Mutating a nanobody against a bacterial cupin protein

The target was an (S)-ureidoglycine aminohydrolase cupin domain-containing protein from Gammaproteobacteria, and the sequence used may represent one domain of it. The site was built mostly from strands, with contributions from a helix and loops, and it mixed aromatic side chains with charged ones, most of them acidic.

The target sequence: MMLKLNTPITLDQLDSWGTVVDLGSTIVEGDANAYGKFTLGTPDQPSSGGYFGVTKSIFRMTYPFSEQATVVKGQVTLTNEDTGEKWTFKEGDSWIVEKGTKVLWQVDTDYFIKHYFSAN

The starting nanobody: QVQLAESGGGLVQPGGSLRLSCSASGGSSYEPKNGWYRQAPGKQRELVASIIVGWFVVTNYADSVKGRFTISRDNVEKRVYLEMNNLKPEDTAVYYCNAKSNGRDYWGQGTQVTVSS

Computed backbone of the complex, before any changes:
């Protein structure tokens, strides 16, 4: 199977995944409505990939897997809460986060969408 | 829209095991949240276990079943399981599977689990 990514996408093309609290995160500010669609496997497998979307919010999480992600739409600012390192990512920017990293998510735009690939 | 059907219930001796299964059909969208609830005669329906599959997998269990019951989900076959080990008479109830999507709850018809000598 081969899938083309990085096409224009909006939240209405994704499925509702509830809020980031339902996904194991702690909301600091905003509603943090979550959306997604799997592109490879599911998170209970050794590796998986998908689109993740979220509305404007601030939330905390500890990564339960290692992840590479690329911004598809919008802007996010991530802070590594263990080190204080902070970066802003725009459309086309990518990052890698290792399993166990504590991250503060700040969704800067009305909504944000990334494509991610994760490994356990 | 979404139709749920439970199976795997029955009569079992204390200390025994059962595996409940819930199949889903219909619906046009992904259902990220599933649960197993139970209701004994004369009691309110209570949550037994829940599973959320989205960006991460998140499970939750009632204190009375922790360590004995395991919820799992097969996303390809659209099935949800409840593995019940070390069953006790107190676990006797009708077990219902549940799916939550877009603010709506969907329920199966239930399957009877009876734990008796």
């Amino acid at each position: 199977m081969m899938l083309k990514l990085n096409t224009p996408i909006t939240l209405d093309q994704l499925d509702s995944w509830g809020t980031v609290v339902d996904l194991g995160s702690t909301i600091v500010e905003g509603d943090a409505n979550a959306y997604g669609k799997f592109t490879l496997g599911t998170p209970d497998q050794p590796s998986s990939g998908g689109y993740f979307g979220v509305t404007k919010s601030i939330f905390r999480m500890t990564y339960p897997f290692s992840e590479q992600a690329t911004v598809v739409k919008g802007q996010v600012t991530l802070t590594n809460e263990d080190t204080g390192e902070k970066w802003t990512f725009k459309e086309g920017d990518s990052w890698i986060v290792e399993k166990g990293t504590k991250v503060l998510w700040q969704v800067d735009t009305d909504y944000f969408i990334k494509h991610y690939f994760s490994a356990n | 829209q979404v139709q749920l059907a439970e199976s795997g219930g029955g009569l079992v001796q204390p200390g025994g095991s059962l595996r409940l299964s819930c199949s889903a059909s219909g619906g046009s969208s992904y259902e990220p949240k599933n649960g197993w609830y139970r209701q004994a005669p004369g009691k309110q329906r209570e949550l037994v276990a829940s599973i959320i599959v989205g960006w991460f997998v998140v499970t939750n269990y009632a204190d009375s079943v922790k360590g004995r019951f395991t919820i799992s989900r097969d996303n390809v076959e659209k099935r949800v399981y409840l593995e019940m080990n070390n069953l006790k008479p107190e676990d006797t109830a009708v077990y219902y599977c549940n799916a939550k999507s877009n603010g709506r709850d969907y329920w199966g018809q239930g399957t009877q689990v009876t734990v008796s000598s």

All structures and outcomes here were computed, so each change in binding is a prediction that was never measured. Residues are numbered sequentially along each chain, without an antibody numbering scheme. Every mutation was in the nanobody, and each variant was built on and compared with the best design so far, called the reference.

The first variant combined V53M and W55E in the CDR2 loop, and it came out level with the starting design in the prediction. V53 had rested against the target's F38 and P43, whereas methionine lay against P43 and D44. W55 had filled a largely aromatic target pocket, including W17, F52 and Y116, and hydrogen bonded to E67. Glutamate kept only the Y116 packing and sat near the like-charged E67, but formed a salt bridge with the target's K114, which may have offset the losses. Neither mutation was kept.

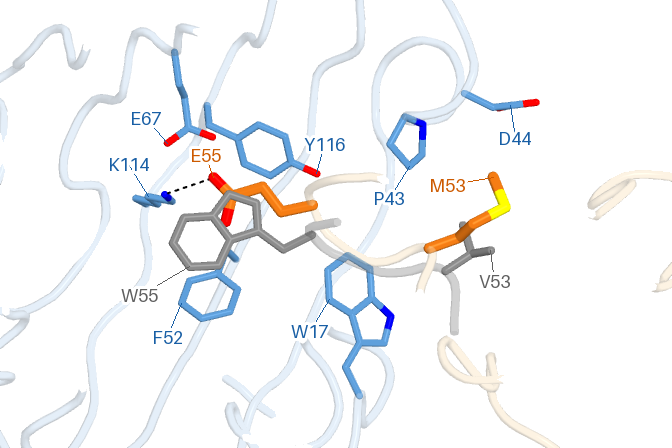
W55E and V53M near the target's P43, D44, E67 and K114, with old side chains in gray, new ones in orange and target residues in blue. These views use one predicted model apiece and draw its polar contacts as dashes; the text follows the consensus of the predictions, so the two can differ.

G54R with V58S, also in CDR2, was computed to be strongly unfavorable. G54 had only grazed the target around W17, L23 and F38, while V58 had leaned on L23. The variant could not be placed reliably on the target, so there were no new contacts to show which mutation was responsible.

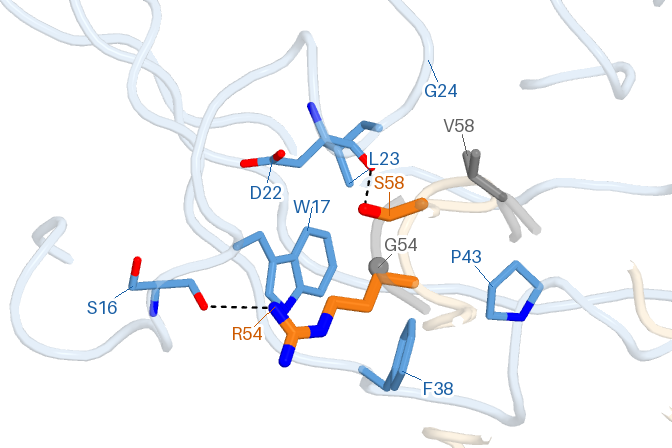
G54R and V58S with the target's W17, L23 and F38.

Pairing V53W with W55M put the design far behind in the prediction. These mutations enlarged the side chain facing the target's F38 and P43 and replaced the pocket tryptophan with a flexible chain unable to donate a hydrogen bond to E67. Either could have mattered, but no dependable model of the complex emerged.

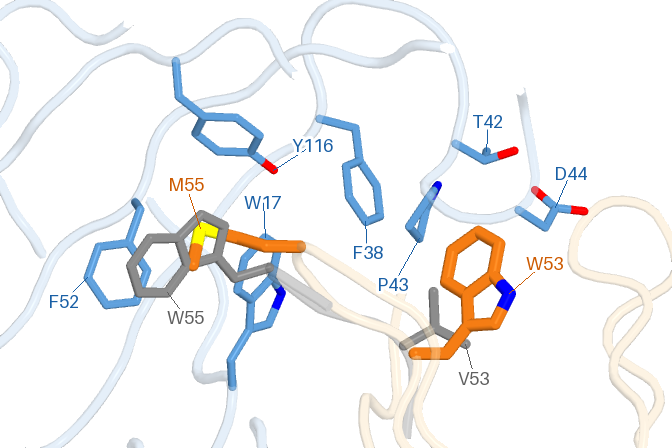
W55M and V53W among the target's W17, F38, P43 and Y116.

S29N in CDR1 and F56A in CDR2 were together computed to be highly unfavorable. S29 had merely brushed the target's D15, whereas F56 had covered a hydrophobic patch formed by L23, M61, P64 and F65. Removing the ring was the more obvious suspect, though the paired mutations and an uncertain binding position left that unproven.

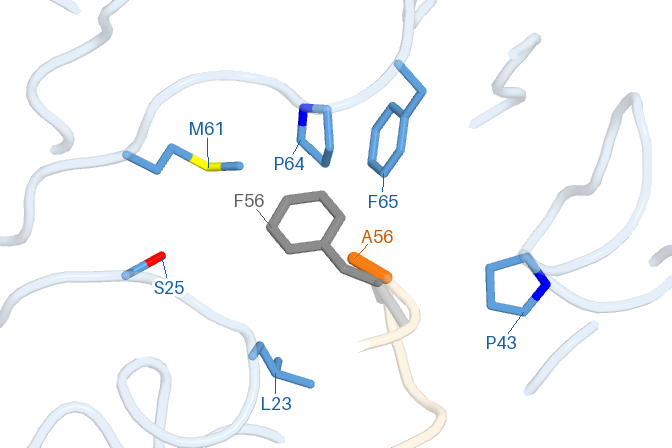
F56A beside the target's L23, M61, P64 and F65.

W55Q alone left the prediction essentially unchanged. Glutamine gave up most of the tryptophan's packing, retaining the target's Y116, but its amide hydrogen bonded to E67, K114 and S118. An amide can both donate and accept hydrogen bonds, so satisfying the pocket's polar groups apparently made up for filling less of it. The starting design remained the reference.

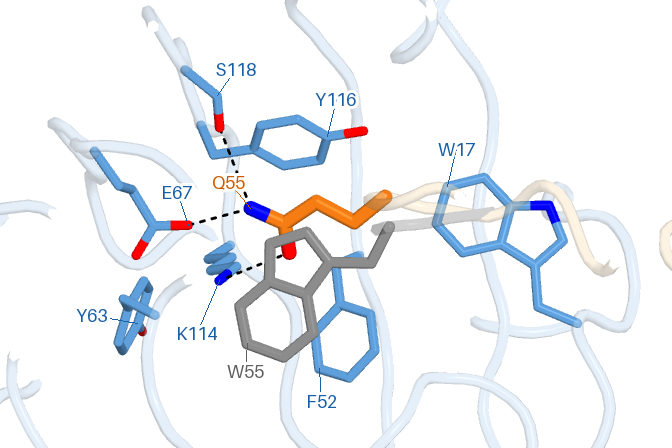
W55Q with the target's E67, K114, Y116 and S118.

The single mutation F56L came out far behind in the prediction. Leucine is hydrophobic too, but it lacks the flat ring that had met the target's M61, P64 and F65. Hydrophobicity alone was seemingly insufficient in this version of the loop, although the modelled complex was too uncertain to show why.

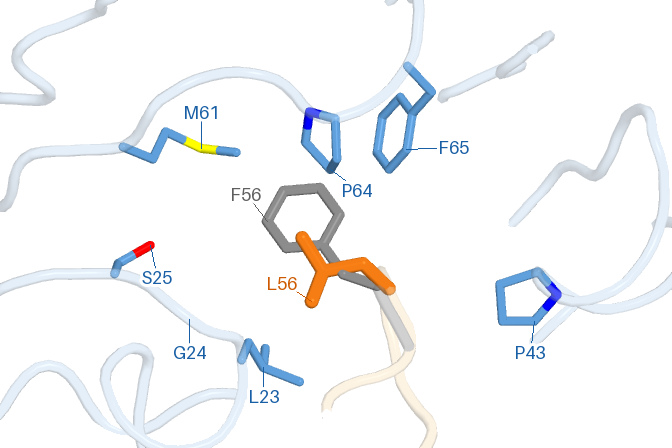
F56L next to the target's L23, M61, P64 and F65.

On its own, G54R was computed to be unfavorable. Unlike glycine, arginine packed against the target's W17 and L23, and it hydrogen bonded to the W17 backbone. Meanwhile, the nanobody's Y30 lost contact with D15 and W17, and its P32 also left W17. The long side chain seemed to gain its contacts at the expense of CDR1.

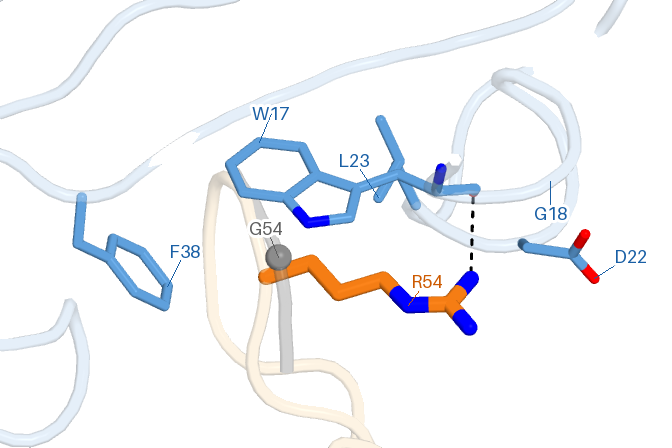
G54R beside the target's W17 and L23.

Combining Y30W with G54R also came out behind in the prediction. Arginine made the same contacts as before, and the nanobody's P32 again lost the target's W17. Where Y30 had touched D15, W17 and F38, tryptophan found no stable partner, so a larger ring did not restore the CDR1 contacts.

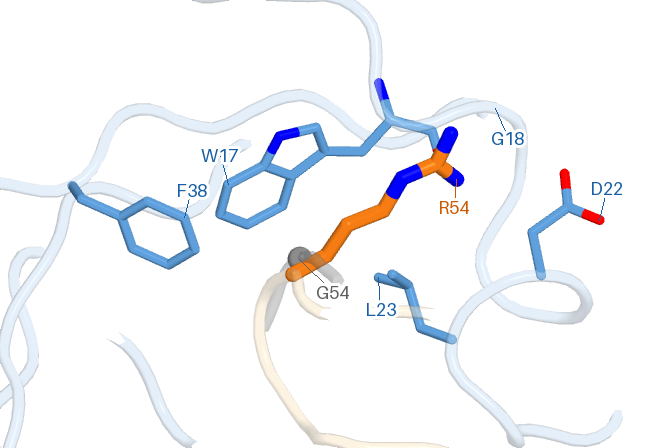
G54R, from the variant with Y30W, near the target's W17, D22 and L23.

I52T, in CDR2, was computed to be favorable. Isoleucine had simply rested on the target's D22. Threonine preserved that contact and added a hydrogen bond to the D22 backbone, suggesting that a small polar side chain suited this helical spot. The gain came despite the loss of contact between the nanobody's F56 and the target's L23, and of a hydrogen bond from framework residue N75 to the target's T42. I52T was carried forward in the new reference.

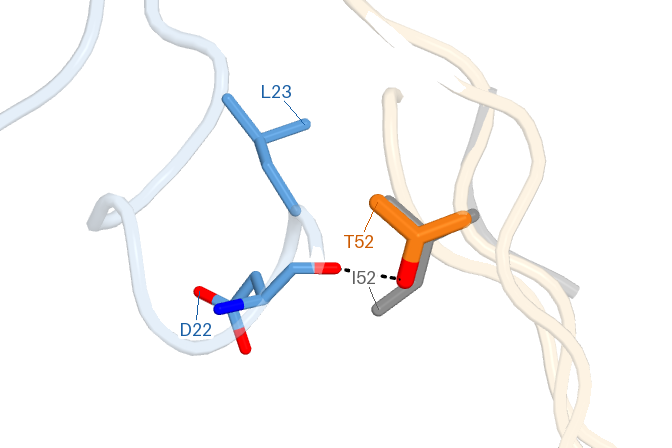
I52T alongside the target's D22 and L23.

Against that reference, Y30E with V57A fell far behind in the prediction. Glutamate lost the tyrosine's packing on the target's W17 and F38 and put a negative charge close to D15, probably causing repulsion. Alanine at 57 still reached the target's P43 but no longer D44. Both mutations offered plausible reasons for the decline.

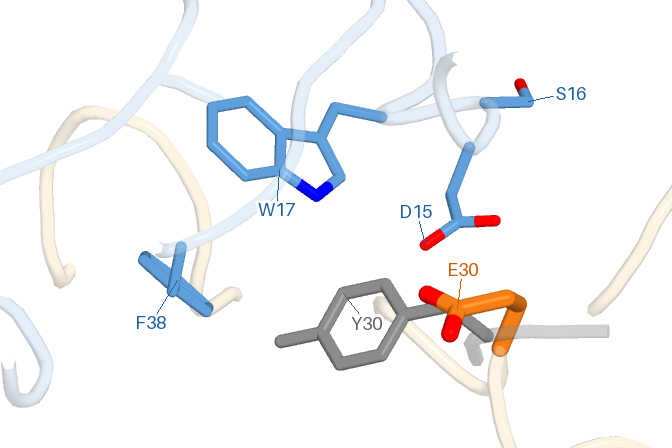
Y30E with the target's D15, W17 and F38.

The next variant, G54T with V57N, was computed to be strongly unfavorable. It introduced a branched side chain near the target's W17 and L23, and a polar amide where valine had lain against P43 and D44. Crowding or lost packing could have been involved, but there was no trustworthy bound structure to check.

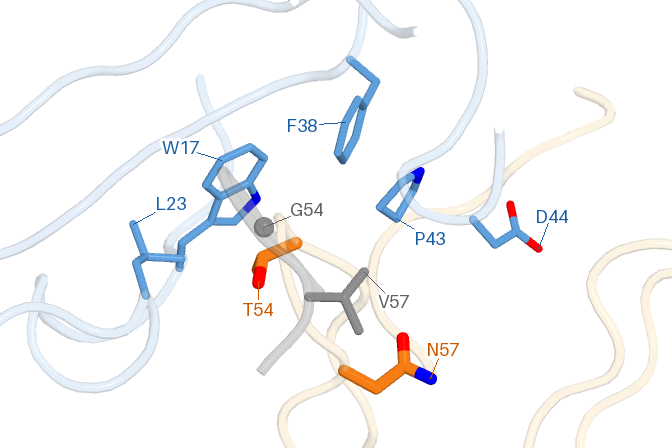
G54T and V57N near the target's W17, L23, P43 and D44.

P32W in CDR1, together with G54A, came out ahead in the prediction. Proline had touched only the target's W17, while tryptophan spread across S16, W17, G18 and D22 and hydrogen bonded to the S16 backbone. Alanine added a methyl group against W17. Nearby, the nanobody's Y30 traded D15 and W17 for T42, and its W55 gained L23. Broader coverage around W17 plausibly helped, though neither mutation could be credited separately. Both entered the reference.

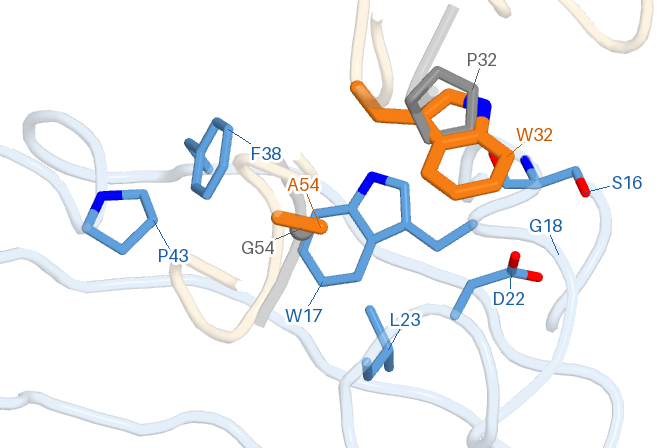
P32W and G54A with the target's S16, W17, G18 and D22.

Adding V53M and the CDR3 mutation G103Y was computed to be favorable, and both were kept. Methionine extended the valine's contact with the target's P43 to include D44. Tyrosine settled against the target's S16, where glycine had made no lasting contact, and the neighboring nanobody residue N102 gained a hydrogen bond to the S16 backbone. The benefit may have come from recruiting CDR3, from the longer reach at 53, or from both.

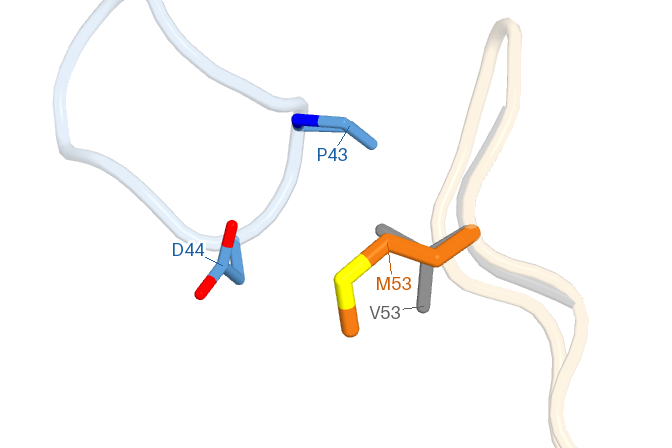
V53M beside the target's P43 and D44.

W32M came out behind this updated reference in the prediction. Methionine held on to the target's W17 and D22 but lost S16 and G18, along with the backbone hydrogen bond. Contacts regained by the nanobody's F56 and N75 evidently did not compensate. This single mutation supported a role for the tryptophan itself, probably through its broad ring and hydrogen-bonding NH group.

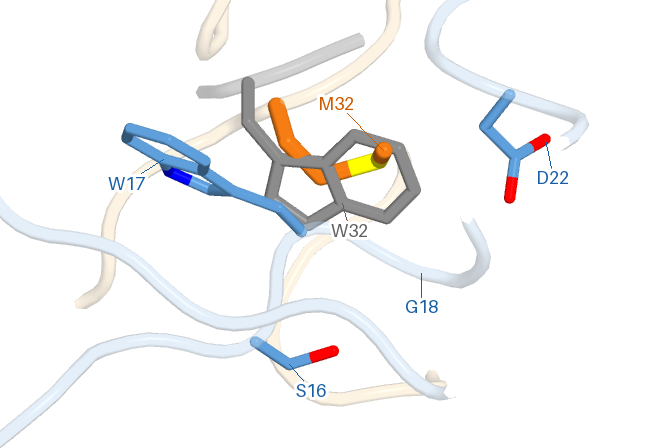
W32M near the target's S16, W17, G18 and D22.

W55Q combined with F56G was computed to be roughly neutral, and the reference stayed as it was. Glutamine exchanged the tryptophan's extensive packing for contact with the target's F65 and Y116, and hydrogen bonded to E67 and K114. Glycine gave up the phenylalanine's hold on M61 and P64, while the nanobody's T52 and A54 gained packing on D22 and L23, respectively. Given the earlier F56 variants, the contacts did not readily explain this tolerance. Glycine's flexibility, the neighboring glutamine or the mutations accumulated by then might have made the ring dispensable.

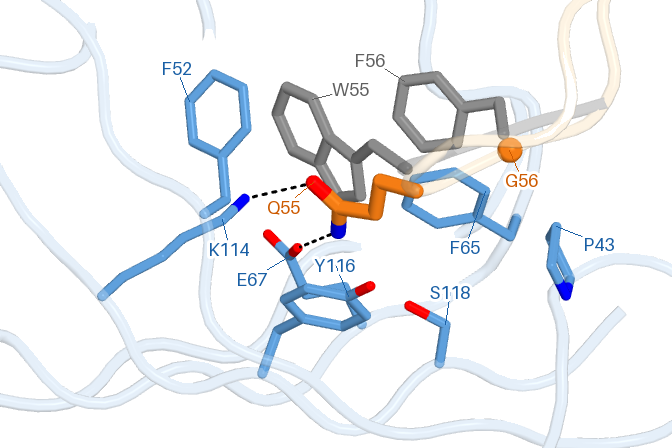
W55Q and F56G with the target's F65, E67, K114 and Y116.

V57A with Y103F landed far behind in the prediction. Alanine lost the valine's contacts with the target's P43 and D44. Phenylalanine, lacking only the tyrosine's hydroxyl, left S16 and just skimmed D15. Two separate parts of the interface lost contacts at once, so the cost could not be assigned to either.

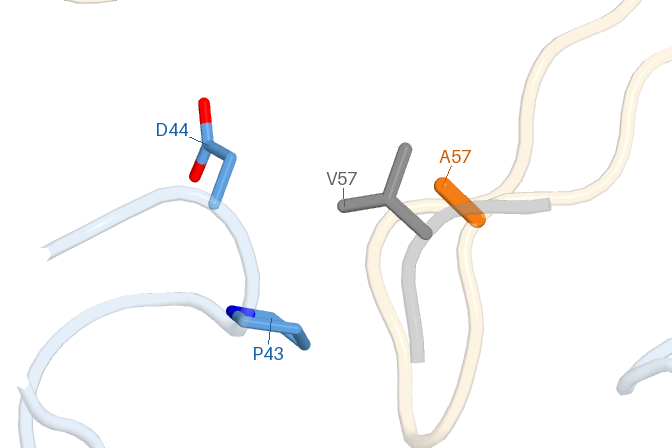
V57A next to the target's P43 and D44.

The best design overall carried P32W, I52T, V53M, G54A and G103Y. It came out far ahead of the starting nanobody in the prediction, with a confidently modelled interface.

Its sequence: QVQLAESGGGLVQPGGSLRLSCSASGGSSYEWKNGWYRQAPGKQRELVASITMAWFVVTNYADSVKGRFTISRDNVEKRVYLEMNNLKPEDTAVYYCNAKSNYRDYWGQGTQVTVSS

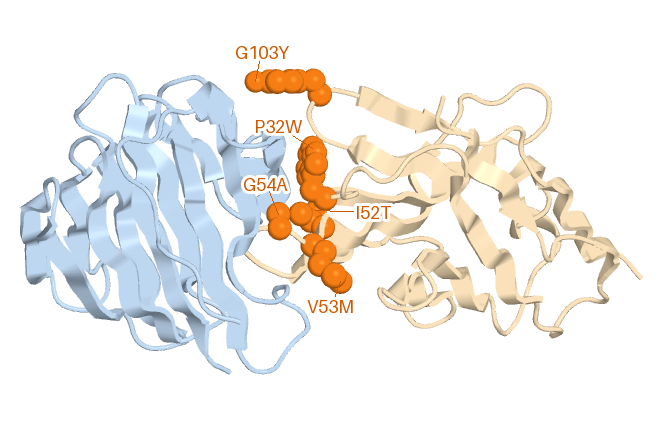
The whole final complex, with the target in pale blue, the nanobody in pale orange and side chains that differ from the start as orange spheres.

Taken together, the predictions favored a binder that placed CDR2 in the target's pocket and covered the stretch from D15 to L23 using all three CDRs. They preferred tryptophan to methionine at nanobody position 32, and threonine to isoleucine at 52, in each case choosing a side chain that hydrogen bonded to the target's backbone. Alanine at 54, methionine at 53 and tyrosine at 103 belonged to favorable pairs, and the nanobody's K33 supplied a salt bridge to D22. In the pocket, position 55 accepted either a space-filling tryptophan or a polar side chain able to engage the target's K114.

The predictions argued against arginine at 54 and, less directly, against an acidic residue at 30 beside the target's D15. They also favored keeping valine at 57 against the target's P43 and D44, since every variant that replaced it fell far behind, though always with a second mutation. Phenylalanine was the safer choice at 56, where its removal was tolerated only as glycine beside Q55 in the improved design.